# Mutating a nanobody against a type III secretion chaperone

The target is a type III secretion system chaperone from Thalassomonas, or possibly one domain of it.

Target sequence: MMLTSSLNDLLATLCQRQGWQPITADERGYFKLRLDNIALTLFTQGDLLLMDSPVLELSKDVQQRWYQQNKVLQLMSVNPDLAQFSTYYCEQQEQLCLYNTLPSELLDIRDFEASLASFVDGIEWINNQLLN

Starting nanobody (VHH) sequence: QVQLQESGGGLVQAGGSLRLSCAASGSISSMKSMGWYRQAPGKQRELVAVIARSLTYYADSVKGRFTISRDNAKNTVYLQMDSLRPEDTAVYYCNAYRGALSGGNYWGQGTQVTVSS

Modelled complex:
Amino acid sequence: MMLTSSLNDLLATLCQRQGWQPITADERGYFKLRLDNIALTLFTQGDLLLMDSPVLELSKDVQQRWYQQNKVLQLMSVNPDLAQFSTYYCEQQEQLCLYNTLPSELLDIRDFEASLASFVDGIEWINNQLLN
Amino acid sequence: QVQLQESGGGLVQAGGSLRLSCAASGSISSMKSMGWYRQAPGKQRELVAVIARSLTYYADSVKGRFTISRDNAKNTVYLQMDSLRPEDTAVYYCNAYRGALSGGNYWGQGTQVTVSS
Repeated sequence: MMLTSSLNDLLATLCQRQGWQPITADERGYFKLRLDNIALTLFTQGDLLLMDSPVLELSKDVQQRWYQQNKVLQLMSVNPDLAQFSTYYCEQQEQLCLYNTLPSELLDIRDFEASLASFVDGIEWINNQLLN
Repeated sequence: QVQLQESGGGLVQAGGSLRLSCAASGSISSMKSMGWYRQAPGKQRELVAVIARSLTYYADSVKGRFTISRDNAKNTVYLQMDSLRPEDTAVYYCNAYRGALSGGNYWGQGTQVTVSS
């Protein structure tokens, strides 16, 4: 019987499987982890699990900033593997971020691990495209 | 649509090693979790190992003896099996899994591994 688990339980299982030290939430309820050098922030809102990571620090130059934002939006529109993800602009940190939203009640550990891998793949692909 | 083909099975003496390969035709980039299962005669199919990027998992019965790996450039998943025991005798199946929300759970045809005592 597969268990539908909270984010706490999913992370505990993940850490046990990988031999990592336990990951606990900070004072804001955010869990931080790194997968293949990509920093991820995980948290819940109601019954949803959110994954969040910056993809691009925006330039202070206005024209370059608009180019960066438009390029990321274009990349999101042409790659169907990114269709489940969304972007948002964090004005406080001058960053574009990628996020994914999943119903936390439906995830087992293999789905959770696959979702992490999918999210990191998306971030790496965007980063590689931005180098060109 | 992903098609999976295992190879590398055979007969080996206890204590020996084998390396299984799973070549995928079609895109495996959307298959975020790849794995190996096995089924011995008269038993249920059981999970042996899974890999999703750097995340790995091994069944207790094989941990420390088997290593799963993935070569994205060759579109191939491997299972290195060391210190083989007669109880490792089974048909080994490659599995590709897209995720619960997307569906897609694909299996190879299997390769026989026989470990003689």

The binding site is largely helical. Target residues between Arg110 and Glu124 present a mixture of charged, small and nonpolar side chains, while Leu14, Arg17 and Gln18 lie on another helical segment. Strand and loop residues, including Trp20, Leu35, Asp36, Gln84 and Asp108, complete the surface.

All structures and binding outcomes described here are computed predictions, and none comes from an assay. Residues are numbered sequentially along each chain, not by an antibody scheme. Each variant is built on and compared with the baseline, meaning the best design so far.

## CDR2 and CDR3 side chains

The first mutation is Leu55Tyr, in CDR2. The binder's leucine nestles among target Leu14, Gln18, Trp20, Leu35 and Glu113. Predicted affinity after Leu55Tyr is sharply reduced, and the starting design remains the baseline. The variant cannot be placed reliably on the target, so its contacts are unknown. A reasonable inference is that this largely nonpolar pocket has no room for a longer aromatic side chain ending in a hydroxyl.

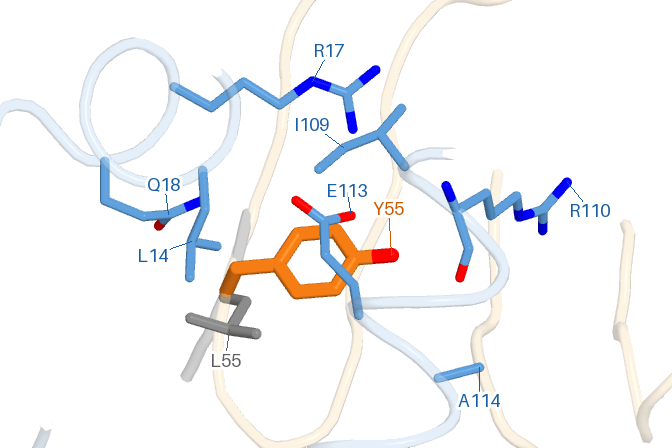
Leu55Tyr is overlaid on the baseline pose near target Leu14, Arg17, Gln18 and Glu113, with the old side chain gray, the new one orange and target residues blue. These views use one predicted model apiece and draw its polar contacts as dashes; the text goes by what most predictions agree on, which may be fewer bonds.

Tyr97Gln alters CDR3, where the tyrosine lies against target Arg110 and Asp111 and hydrogen bonds to the latter. This variant is predicted to be a better binder than the baseline, and Gln97 is carried forward. The glutamine keeps only the contact with Arg110. Elsewhere, binder Ser33 stops packing against Arg110, and the backbone of binder Ala100 loses its hydrogen bond to Asp111. These losses do not explain the improvement.

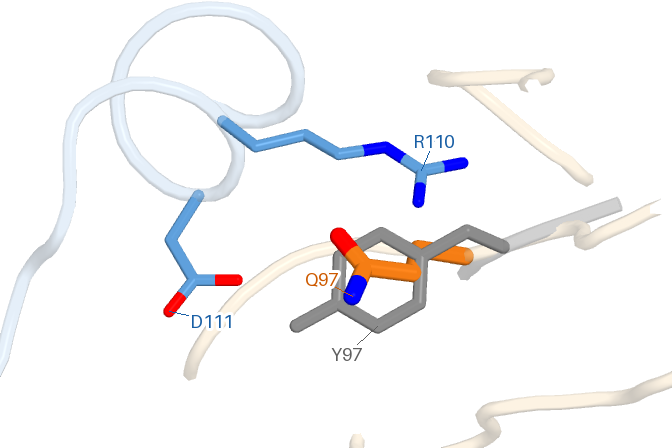
Tyr97Gln is shown beside target Arg110 and Asp111.

Arg53Phe replaces a CDR2 arginine that rests against target Asp36, Ala117 and Val120 and forms salt bridges with Asp36, Asp121 and Glu124. The upshot is that the variant is expected to bind far worse, so Arg53 stays. No dependable model of the complex emerges. Phenylalanine offers nonpolar surface but no charge, and probably leaves this cluster of carboxylates without the positive partner it needs.

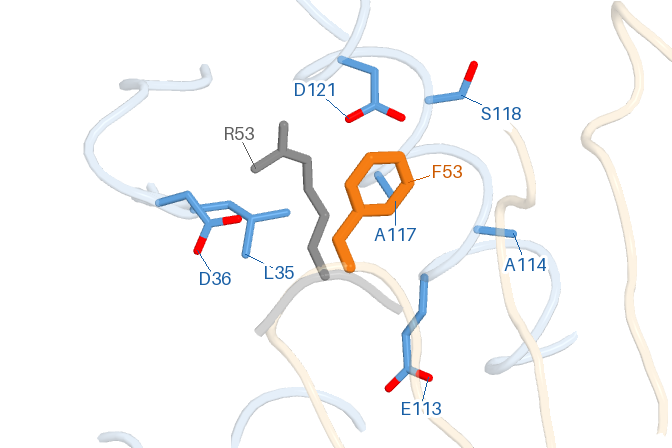
Arg53Phe is superimposed on the baseline pose, with target Leu35, Asp36, Ala117 and Asp121 nearby.

Leu55Val/Tyr57Ile changes both the pocket leucine and a CDR2 tyrosine that leans on target Arg17. The calculation places this variant far below the baseline, and neither mutation is kept. Its binding geometry is uncertain. Valine may be too short to fill the pocket, and isoleucine lacks the flat ring that suits an arginine neighbor, but the effects cannot be separated.

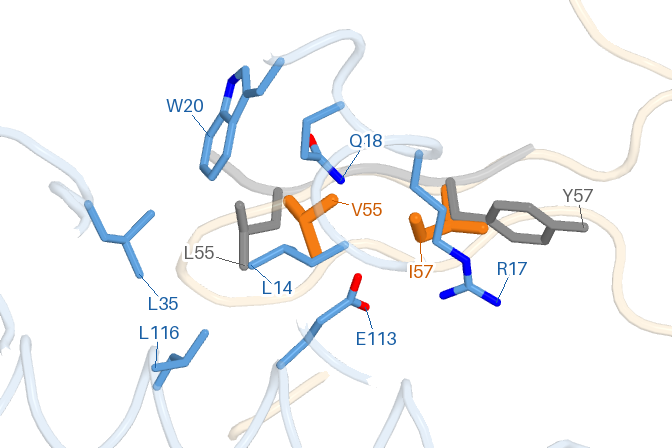
Leu55Val/Tyr57Ile is overlaid on the baseline pose among target Leu14, Arg17, Gln18, Trp20 and Leu35.

## Around target Arg110, Asp36 and Arg17

Ser33Tyr/Ser54Leu replaces small polar residues in the binder. Ser33, in CDR1, hydrogen bonds to target Arg110 through both backbone and side chain, while Ser54, in CDR2, hydrogen bonds to target Asp36. Computed affinity after these mutations is greatly reduced, and both serines are retained. The prediction settles on no trustworthy arrangement. Crowding by the larger side chains or loss of the serine hydrogen bonds could be responsible, at either position.

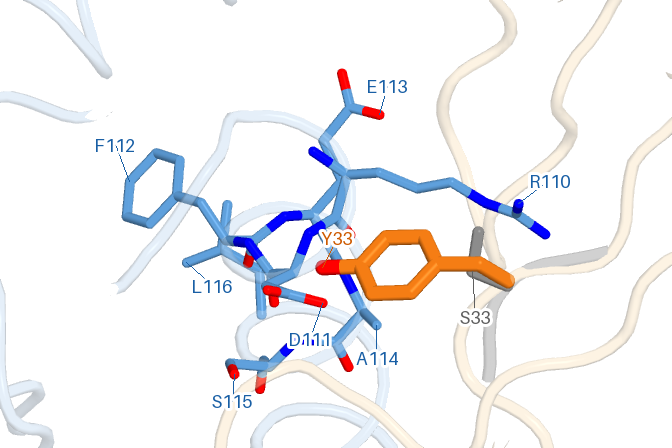
Ser33Tyr is drawn on the baseline pose beside target Arg110, Glu113 and Ala114.

Gln97Arg/Ser102Gln lies entirely in CDR3. Binder Gln97 touches target Arg110, whereas Ser102 has no lasting contact with the target. The variant is modelled as a better binder than the baseline, and both mutations are carried forward.

Arg97 forms salt bridges with target Asp108 and Asp111 while still lying against the similarly charged Arg110, and Gln102 hydrogen bonds to target Gln84. Binder Ala100 trades its packing against Asp111 for a backbone hydrogen bond to target Ser115, and binder Leu101 leaves target Pro103. Attraction to the aspartates plausibly outweighs repulsion from Arg110, although the gain cannot be assigned to either mutation alone.

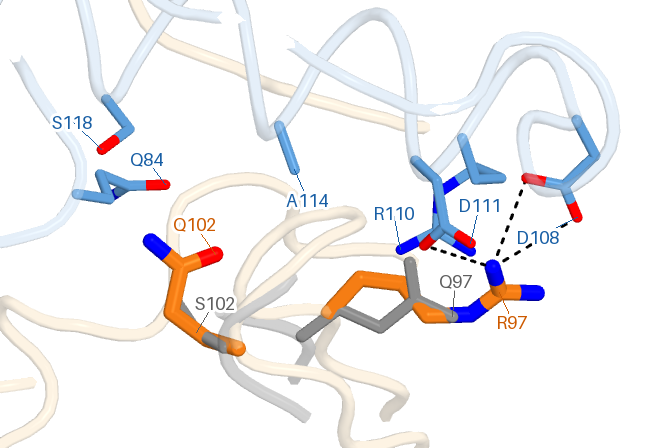
Gln97Arg/Ser102Gln is shown with target Gln84, Asp108, Arg110 and Asp111.

Val50Ser/Tyr57Trp returns to CDR2, where the valine contacts target Arg110 and the tyrosine contacts target Arg17. In short, this variant is predicted to bind better, and it becomes the baseline. Ser50 now hydrogen bonds to Arg17, Trp57 maintains the packing against it, and binder framework residue Leu47 comes into contact with Arg110. A hydroxyl and a broader ring may together suit Arg17, whose flat guanidinium group can both donate hydrogen bonds and lie against aromatic surfaces. The credit belongs to the pair.

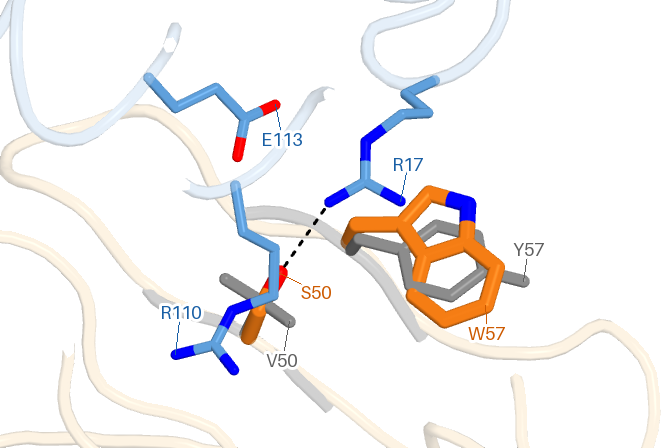
Val50Ser/Tyr57Trp is shown with target Arg17, Arg110 and Glu113.

Arg97Tyr/Gln102Ser restores the starting CDR3. In the baseline, Arg97 pairs with target Asp108 and Asp111 and touches Arg110, while Gln102 now only grazes target Gln84. The predicted ranking puts this variant below the baseline, so Arg97 and Gln102 remain.

Tyr97 lies against target Arg110, Asp111 and Ala114 and hydrogen bonds to Asp111, and binder Leu101 regains target Pro103. However, the salt bridges from position 97 disappear, as do the contacts of binder Ser33, Leu47 and Ser50 with target Ala114, Arg110 and Arg17, respectively. Together with the earlier Tyr97Gln result, this suggests that tyrosine is a poorer fit here despite its extensive packing.

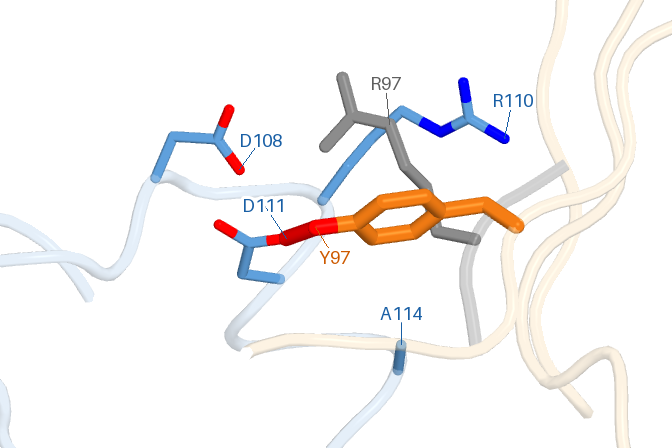
Arg97Tyr is shown among target Asp108, Arg110, Asp111 and Ala114.

## The CDR2 pocket and the helix facing CDR1

Leu55Glu puts a carboxylate where the binder's leucine meets target Leu14, Gln18, Trp20, Leu35 and Glu113. Modelled affinity after Leu55Glu is much lower, and the leucine is kept. No reliable bound structure is obtained. Burying a charge among nonpolar side chains is generally costly, and nearby Glu113 probably adds repulsion.

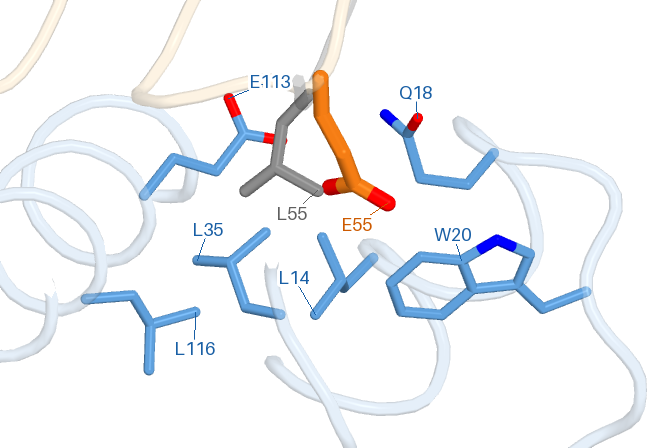
Leu55Glu is superimposed on the baseline pose among target Leu14, Trp20, Leu35 and Glu113.

Ser33Asp introduces a carboxylate in CDR1, where the serine hydrogen bonds to target Arg110 and touches Ala114. The variant is predicted to be about as good a binder as the baseline, which stays unchanged. Asp33 keeps the backbone hydrogen bond and the Ala114 contact, and it packs and forms a salt bridge with Arg110. It also approaches target Glu113, whose negative charge may cancel the benefit.

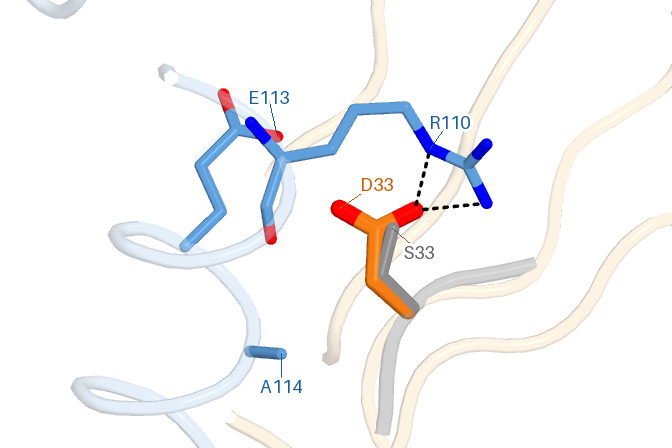
Ser33Asp is shown with target Arg110, Glu113 and Ala114.

Lys32Ser shortens the neighboring CDR1 residue, which lies along target Ala114 and Ser118 and forms a salt bridge with Asp121. The net result is that the variant is expected to bind about the same, and it is not adopted. Ser32 preserves the packing but not the salt bridge. Binder Ser33 loses its backbone hydrogen bond to target Arg110, while binder Leu101 and Gln102 pick up contacts with target Pro103 and Gln84, respectively. The lysine's salt bridge may contribute little, or the new contacts may compensate.

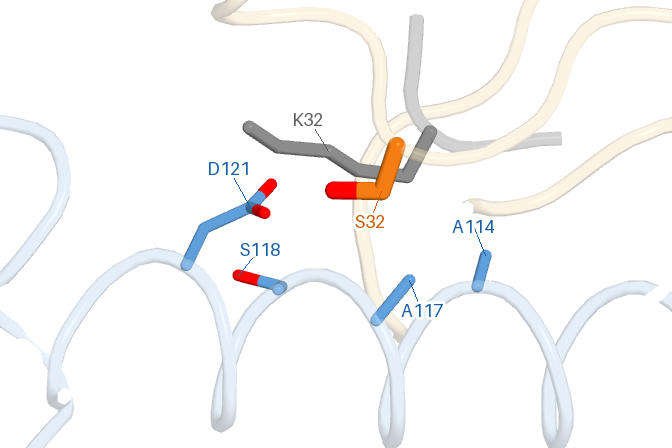
Lys32Ser is shown beside target Ala114, Ala117, Ser118 and Asp121.

## Backbone contacts and small residues across the CDRs

Leu55Ala/Ala100Tyr trims the pocket leucine and enlarges a CDR3 alanine whose backbone hydrogen bonds to target Ser115. The prediction ranks this variant far below the baseline, and both mutations are discarded. Its position on the target is unresolved. Alanine would probably leave the pocket underfilled, consistent with the other Leu55 replacements, but a clash from Tyr100 could also contribute.

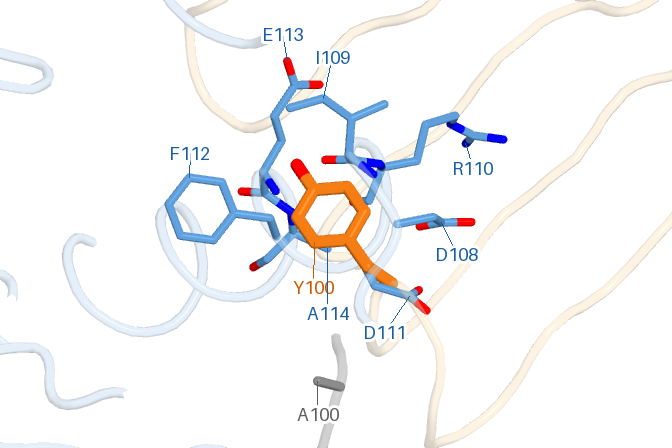
Ala100Tyr is overlaid on the baseline pose near target Asp108, Arg110, Asp111 and Ala114.

Gly35Ala adds a methyl group to a CDR1 residue that only brushes target Arg110. Predicted affinity after Gly35Ala is essentially unchanged, and the baseline keeps its glycine. The alanine makes similarly marginal contact, and binder Leu47 no longer rests against Arg110. There appears to be room for the methyl group but little for it to gain.

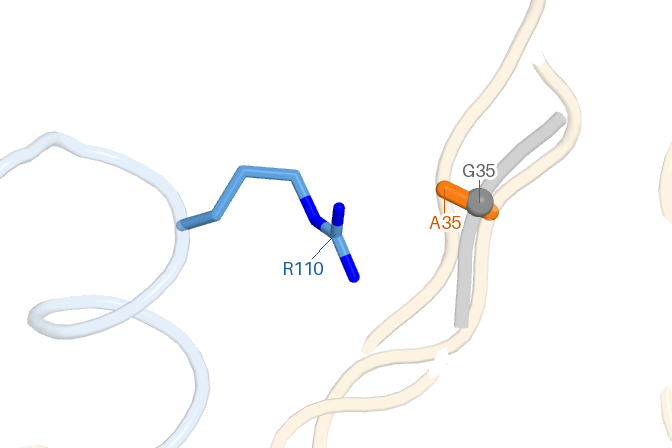
Gly35Ala is shown near target Arg110.

Lys32His/Gly99Arg changes CDR1 and CDR3 together. Lys32 contacts target Ala114 and Ser118 and pairs with Asp121, while Gly99 just skims target Asp111, Ala114 and Ser115. The variant is computed to be about as good a binder as the baseline, and neither mutation is carried forward.

His32 retains the packing without the salt bridge. Arg99 hydrogen bonds to the backbone of target Asp81, and both packs against and hydrogen bonds to target Gln84 and Ser118. Binder Leu101 also meets target Pro103. These gains may be offset by the lost salt bridge or by the cost of ordering and desolvating a long side chain.

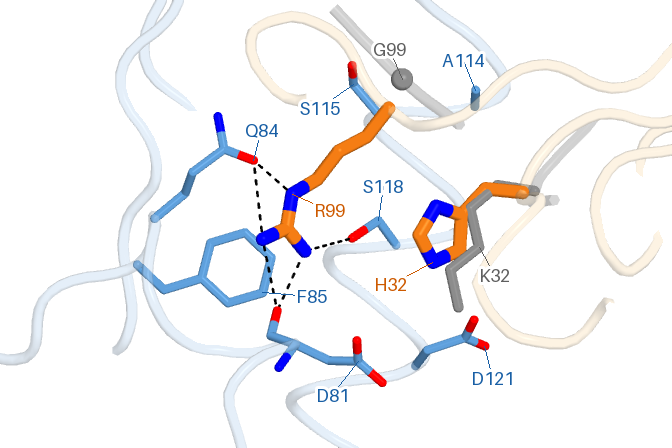
Lys32His/Gly99Arg is shown with target Asp81, Gln84, Ser118 and Asp121.

Thr56Pro/Arg97Glu alters a CDR2 threonine whose backbone hydrogen bonds to target Gln18, along with the CDR3 arginine that pairs with target Asp108 and Asp111. The outcome is a variant predicted to bind far worse, and the baseline stands. No convincing bound arrangement is found. Proline restricts the backbone and lacks an amide hydrogen, which may disturb the loop beside binder Leu55, while glutamate would face negatively charged aspartates. Either change could account for the loss.

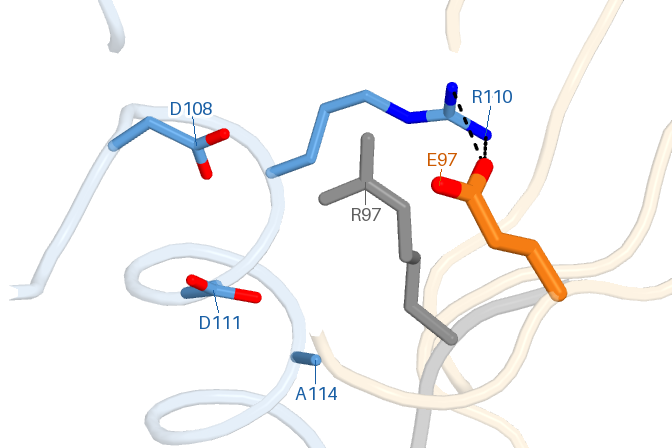
Arg97Glu is drawn on the baseline pose with target Asp108, Arg110, Asp111 and Ala114.

## The interface as a whole

The best design carries Val50Ser/Tyr57Trp/Tyr97Arg/Ser102Gln relative to the start. It is predicted to bind far better than the starting nanobody, and its interface is modelled with confidence.

Final sequence: QVQLQESGGGLVQAGGSLRLSCAASGSISSMKSMGWYRQAPGKQRELVASIARSLTWYADSVKGRFTISRDNAKNTVYLQMDSLRPEDTAVYYCNARRGALQGGNYWGQGTQVTVSS

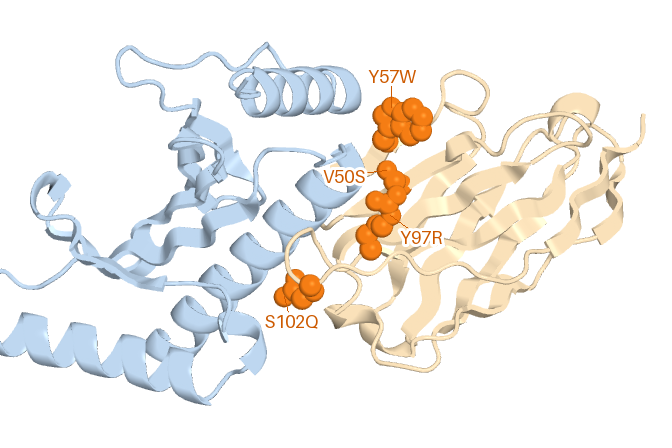
The final complex is shown with the target pale blue, the binder pale orange and the side chains that differ from the start as orange spheres.

The predictions favor a binder anchored through CDR2, with leucine at position 55 in the pocket lined by target Leu14, Trp20 and Leu35, and arginine at position 53 facing target Asp36, Asp121 and Glu124. Single mutations support both assignments. Paired mutations further favor a small hydrogen-bonding residue at binder position 50 with a broad aromatic at 57, both meeting target Arg17. They also favor a positive residue at binder position 97, beside target Asp108 and Asp111, together with glutamine at 102.

The predictions argue against tyrosine or glutamate at binder position 55, phenylalanine at 53 and, less strongly, tyrosine at 97. Smaller residues at 55, isoleucine at 57, bulky residues at 33, 54 or 100, proline at 56 and a negative charge at 97 are also suspect, though each appears only alongside another mutation. Positions 32, 35 and 99 tolerate the replacements tried, as position 33 tolerates aspartate, without a predicted gain. Overall, the predictions favor preserving the pocket fit and matching the target's acidic patches with positive side chains over simply adding contacts.